Mutating a helical minibinder against a DUF4468 protein

A tyrosine on a loop is the landmark of this site, with lysines and a hydrophobic patch elsewhere on the same face. The target is a DUF4468 domain-containing protein from Weeksellaceae, and the binder has 72 residues and meets it with two helices. All structures and binding outcomes here come from computation, with nothing measured.

Target: MRKILLFACLSLFSGVALGQKFQLTSTGFVNADEPSKDYVVLEFPNQNQETIYKKVLVMLNKKYKSAKNVISSVEPETITINAISAKKIRRTGMHSFDNHYNITISFRDGKVKVDAPKFELTTYDYGKKQEMYLQGGFSLDGSSFGIFKKDGTIKIDKAVEDLNSFANEFVDDIKKADDKDEW

Starting binder: SQQQIEELRRRLREAQEEERARLRRLAEEAARAGGSEGNEEALEDAVMRVVNEFYVEAMSLQQRIQALEAQQ

Structure prediction before any mutation:
Amino acid sequence: MRKILLFACLSLFSGVALGQKFQLTSTGFVNADEPSKDYVVLEFPNQNQETIYKKVLVMLNKKYKSAKNVISSVEPETITINAISAKKIRRTGMHSFDNHYNITISFRDGKVKVDAPKFELTTYDYGKKQEMYLQGGFSLDGSSFGIFKKDGTIKIDKAVEDLNSFANEFVDDIKKADDKDEW
Amino acid sequence: SQQQIEELRRRLREAQEEERARLRRLAEEAARAGGSEGNEEALEDAVMRVVNEFYVEAMSLQQRIQALEAQQ
């Protein structure tokens, strides 16, 4: 029997065990393991909808200083985040944009669904408004560029890296809401 | 000093004006070429190169202005 077969099985199993995370594409965020889905689902075993909702809401209130301006909800079914992260998404190693984002979180017994983040990227550095769009397009005055080319390939790789980090750090924060009892 | 701040602001305006002039030249050259698909990608790359070039100077000038303003 060959060691290559065992290694291949371990790789496949490891891929399935990586859990739920987002990956940015030219059409937006998708589930990295299930690209037909634009959401991730996190397991909260042996907990009902209301318990999970309260844990996540407590974590979000700690995360956002101006929570009443950022968080809206329909208890215990949904939480919507409308927030800004200043200077978090790079166009170059030195040129960073504010991330204006919206995320919807839905709750059921035993699980949480996090929808693909929606985002707008702007900066007003030095009195000049600049934007990054998801795909295609640019302005001749240099104020806007697409992150992906019209053919769907990456144009601005630092923005893709930083947006993926943003989305998956948010997912990780939701997961950690279940871990708060370890304090 | 206030005089140093005013000089740095003047240099920042001059850099921004030079950026605009170079971008206008690129746009005029593209218009004369009548280009579309292939020329559009090359134009976008050229525009981004100009913007990135002037960003470094503009950022340096703005940070120096802010540092001097904080000392007053």

Each step mutates the parent sequence, meaning the best binder so far.

Step 1 changes tyrosine 55 to glutamate, and the variant shows about the same predicted binding. In the second helix, Tyr55 lies against the target's Met94, His95 and Tyr126. Glutamate gives up Met94 but forms a salt bridge to target Arg91 and a hydrogen bond to His95, apparently an even trade. The parent stays.

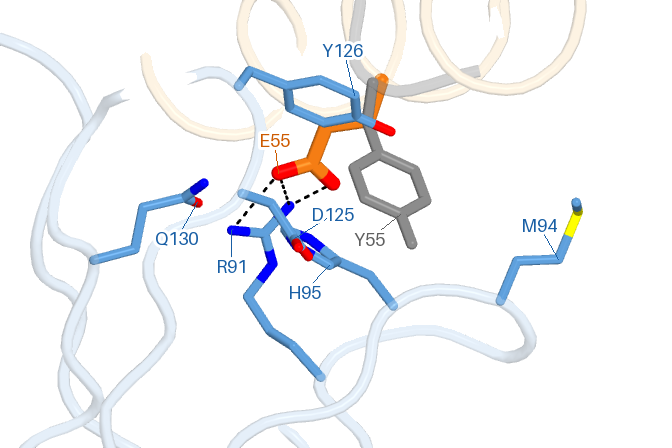
Tyrosine 55 to glutamate near target Arg91, His95 and Tyr126, with the old side chain gray, the new one orange and target residues blue. Only one of the repeated predictions is pictured each time, with dashes for its possible hydrogen bonds; some don't hold up in repeat predictions, and the text doesn't count them.

Step 2 combines aspartate 45 to glutamate with alanine 58 to methionine. After these mutations, computed affinity is essentially unchanged. Position 45 loses its salt bridge to target Lys155, but binder Glu44 takes it over, and Met58 touches target Tyr126 as alanine does. Neither is kept.

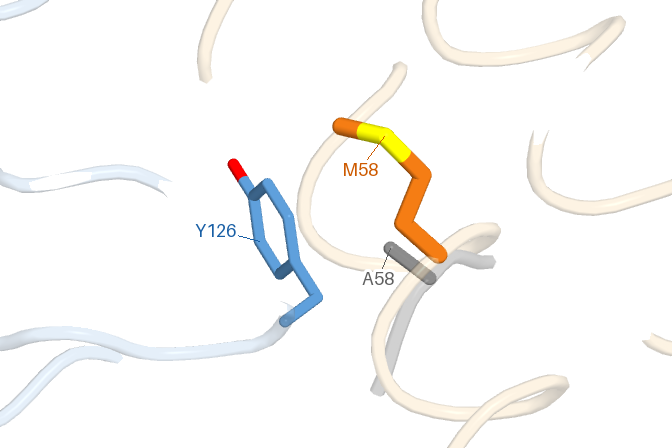
Alanine 58 to methionine beside target Tyr126.

Step 3 tries leucine 23 to tryptophan and alanine 58 to arginine. Should these be adopted, the target is expected to be held far more weakly. The original residues rest against target Asp141 and Tyr126, respectively. Extra bulk may crowd either spot, but the variant has no reliable docking to inspect, and it is dropped.

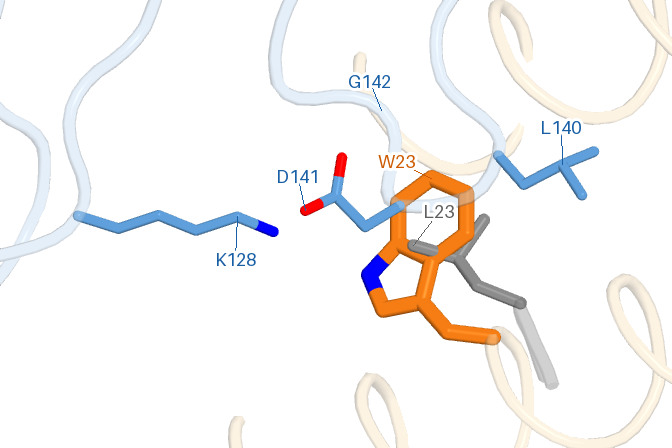
Leucine 23 to tryptophan near target Leu140, Asp141 and Gly142.

Step 4 pairs glutamate 19 to arginine with leucine 43 to alanine. Relative to the parent sequence, this is predicted to bind better. In the first helix, position 19 swaps a salt bridge with target Lys128 for packing against that lysine and a hydrogen bond to the Tyr126 backbone. Ala43 largely withdraws from the target's Phe138 and Leu140, while binder Ala30 and Val47 pick up Leu140. Either mutation could be responsible, and both carry forward.

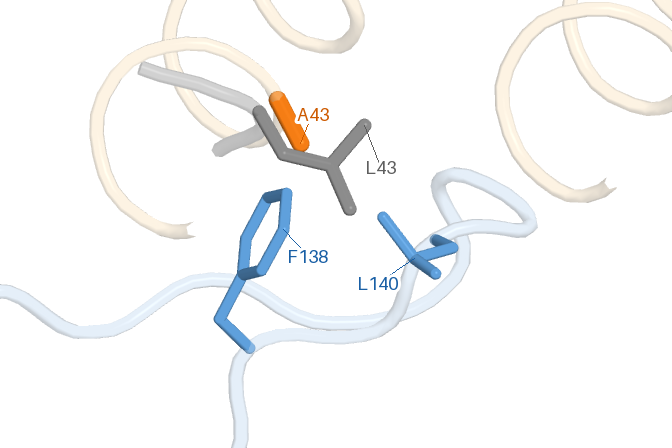
Leucine 43 to alanine beside target Phe138 and Leu140.

Step 5 changes glutamate 41 to lysine and glutamate 44 to isoleucine. The variant shows much weaker modelled binding, with no dependable placement on the target. In the parent, Glu41 grazes target Lys149 and Glu44 lies against Phe138. Making this stretch more positive near the target's lysines plausibly hurts. The parent stays.

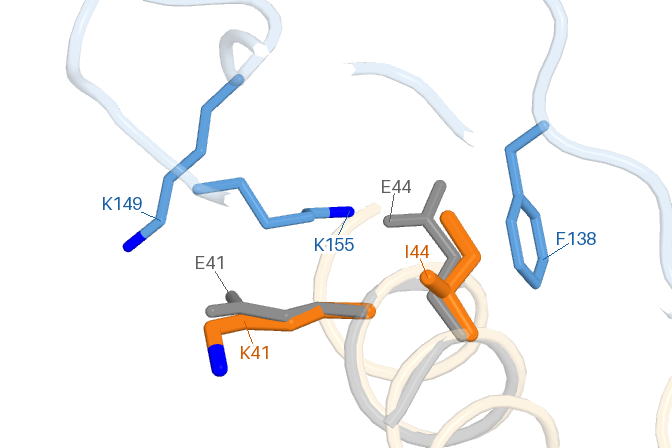
Glutamate 41 to lysine and glutamate 44 to isoleucine, overlaid on the parent's pose near target Phe138, Lys149 and Lys155.

Step 6 is phenylalanine 54 to tyrosine. After it, predicted affinity is far lower, and it is discarded. Phe54 sits against target Tyr126, and the added hydroxyl may lack room or a partner. That is a guess, since the variant's docking is too uncertain to read.

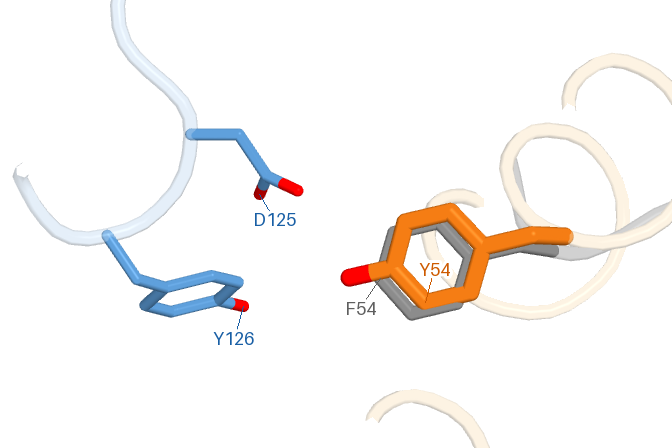
Phenylalanine 54 to tyrosine near target Asp125 and Tyr126.

Step 7 tries arginine 19 to aspartate with alanine 43 to glutamate. With these adopted, the modelled hold on the target would be weaker. Asp19 pairs with target Lys128 but loses the hydrogen bond to the Tyr126 backbone, which may matter more. Glu43 also puts a charge at the edge of the target's hydrophobic Phe138 and Leu140. Both are dropped.

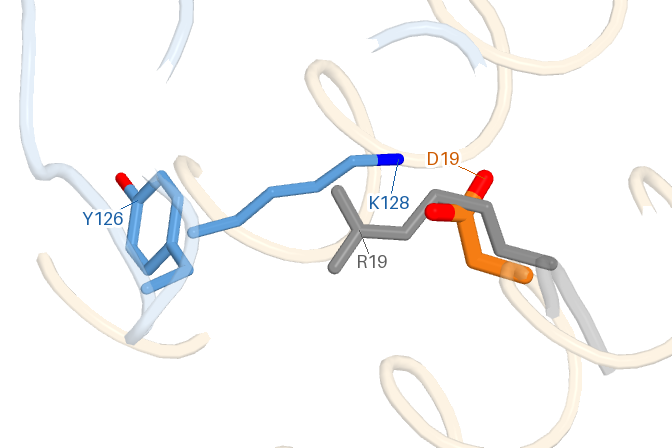
Arginine 19 to aspartate near target Tyr126 and Lys128.

Step 8 repeats tyrosine 55 to glutamate. Relative to the current parent sequence, it is predicted to bind worse. Tyr55 now hydrogen-bonds to the target's His95, Asp125 and Gln130. Glutamate keeps the His95 bond and again reaches Arg91, but loses Asp125, Gln130 and the Met94 packing. The same swap seems to cost more once tyrosine is better connected, so tyrosine stays.

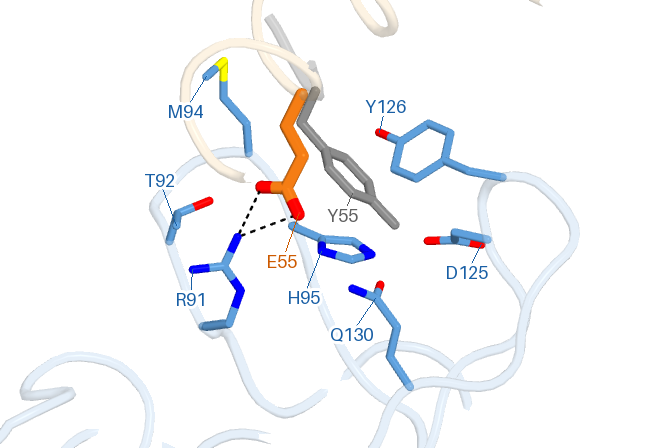
Tyrosine 55 to glutamate among target Arg91, Met94, His95, Asp125 and Gln130.

Step 9 combines glutamate 44 to arginine with alanine 58 to valine. The variant shows greatly reduced predicted binding and no trustworthy binding geometry. The parent residues touch target Phe138 and Tyr126, respectively. Arginine may be repelled by the target's nearby lysines, though branched valine, a poor helix former, could contribute. Neither is kept.

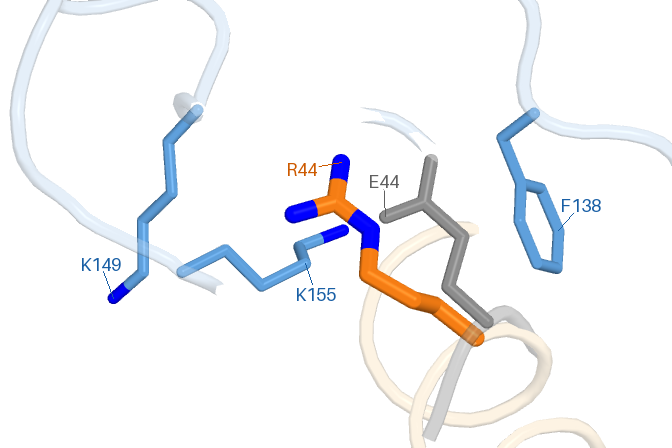
Glutamate 44 to arginine, overlaid on the parent's pose near target Phe138, Lys149 and Lys155.

Step 10 is valine 47 to leucine. After this mutation, computed affinity is much lower. Both side chains contact target Phe138 and Leu140, but with leucine, binder Ala30 loses Leu140 and Tyr55 loses target Met94 and Gln130. The longer side chain may nudge the binder out of position, and valine stays.

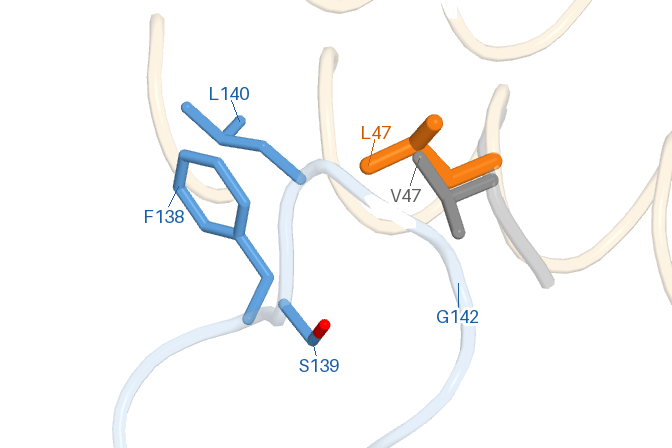
Valine 47 to leucine against target Phe138 and Leu140.

Step 11 pairs arginine 19 to glutamate with tyrosine 55 to phenylalanine. Should these be adopted, a looser hold is predicted. Glu19 regains the salt bridge to target Lys128 at the expense of the Tyr126 backbone bond. Phe55 keeps most of the ring packing but, lacking a hydroxyl, loses the hydrogen bonds to target His95, Asp125 and Gln130. Either loss could matter, and the parent stays.

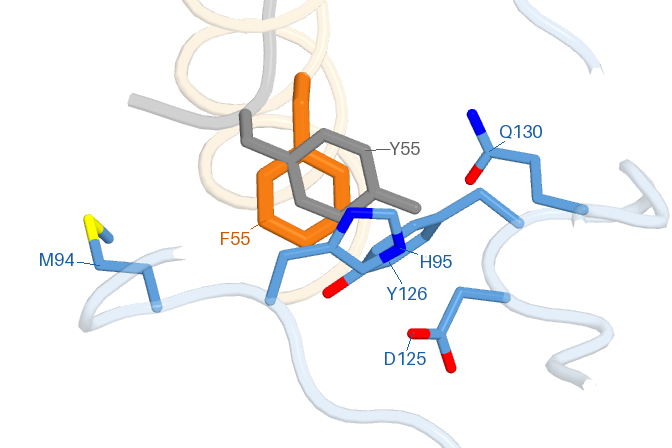
Tyrosine 55 to phenylalanine near target His95, Asp125 and Gln130.

Step 12 is leucine 23 to methionine. Relative to the parent sequence, it is expected to bind far worse and is dropped. Leu23 only brushes the target's Leu140, Asp141 and Gly142, whereas methionine settles against Asp141. Binder Arg19 ends up close to the like-charged target Lys128, and Val56 loses target Met94, but these shifts hardly explain so large a drop.

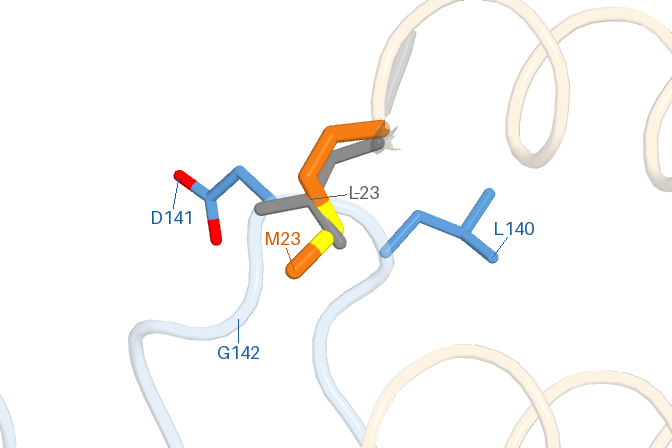
Leucine 23 to methionine beside target Leu140, Asp141 and Gly142.

Step 13 changes methionine 59 to glutamate, and the variant shows improved predicted binding. Met59 touches only target Met94. Glutamate keeps that contact and adds packing and a hydrogen bond with target Tyr126, which binder Ala58 and Gln62 also engage more. A side chain with both a carbon stem and a polar tip seems to suit this spot. It carries forward.

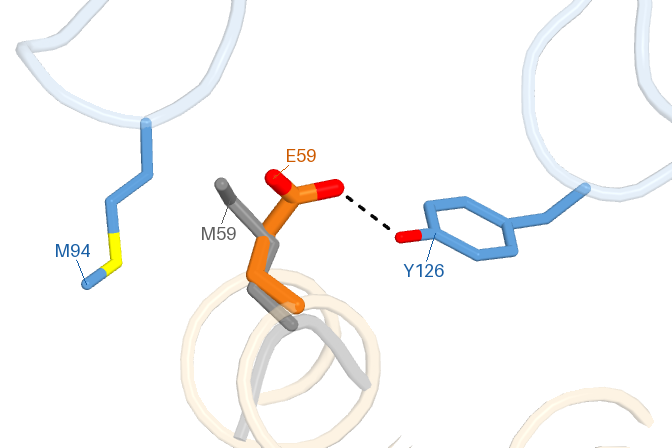
Methionine 59 to glutamate near target Met94 and Tyr126.

Step 14 combines arginine 20 to glutamate with methionine 48 to aspartate. After these mutations, computed affinity is higher. Arg20 has no consistent partner, while Glu20 forms a salt bridge with target Lys128. Position 48 trades packing on target Phe145 for a salt bridge to Lys155, which binder Glu44 joins as Asp45 lets go. Better charge matching is the likely reason, though the two effects cannot be separated. Both are kept.

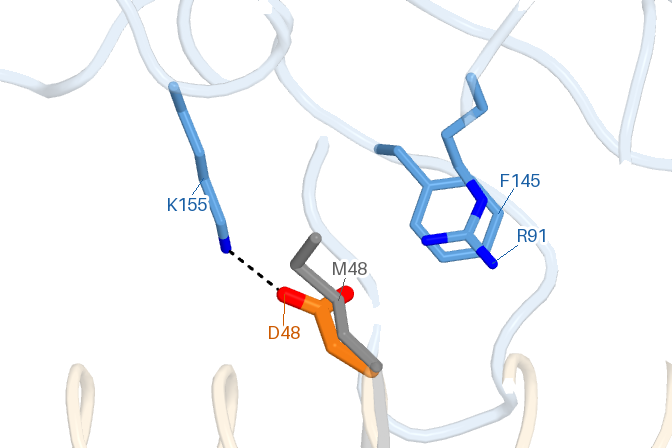
Methionine 48 to aspartate near target Phe145 and Lys155.

Step 15 tries glutamate 20 to leucine with alanine 30 to serine. Were these adopted, the target would be held more weakly, by prediction. Leu20 cannot form the salt bridge to target Lys128, and binder Arg19 loses its bond to the Tyr126 backbone. Ser30, like alanine, only skims target Leu140, so position 20 is the likelier cause. The parent stays.

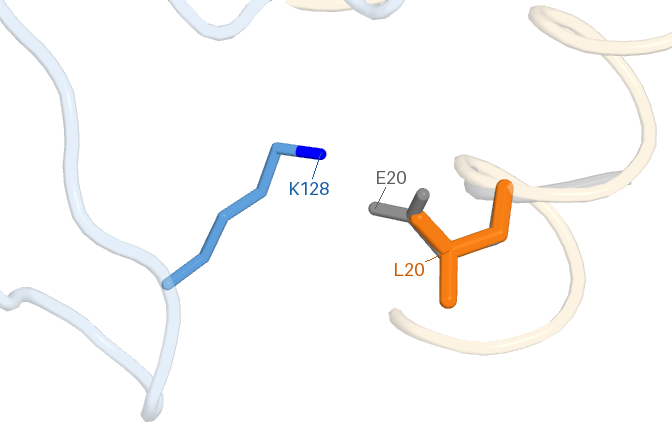
Glutamate 20 to leucine beside target Lys128.

The best design is the one from step 14, carrying Arg19, Glu20, Ala43, Asp48 and Glu59. It has a confidently modelled interface and is predicted to bind far better than the starting binder.

Final binder: SQQQIEELRRRLREAQEEREARLRRLAEEAARAGGSEGNEEAAEDAVDRVVNEFYVEAESLQQRIQALEAQQ

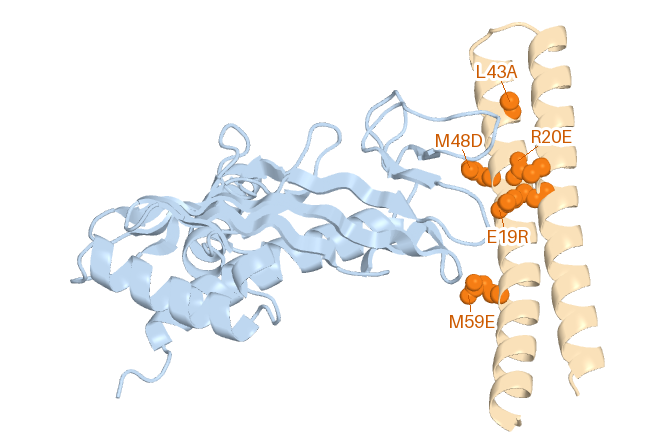
The final complex, with the target pale blue, the binder pale orange and side chains that differ from the start as orange spheres.

The predictions favor a binder that surrounds target Tyr126, with Phe54 and Ala58 against it, Glu59 hydrogen-bonding to it, and Gln16 and Arg19 reaching its backbone. They favor tyrosine at binder position 55, where it both packs and hydrogen-bonds around target Met94, His95 and Gln130. Acidic side chains suit the positions facing the target's lysines: Glu20 for Lys128, Glu40 for Lys150, and Glu44 and Asp48 for Lys155. Beside the target's Phe138 and Leu140, the preference is for compact Val47 and Ala43.

The predictions argue against methionine at 23, leucine at 47 and tyrosine at 54, conservative as those swaps look. On the weaker evidence of paired mutations, also avoid an acid at 19, a bulky ring at 23, and removing the negative charge at 20 or 44.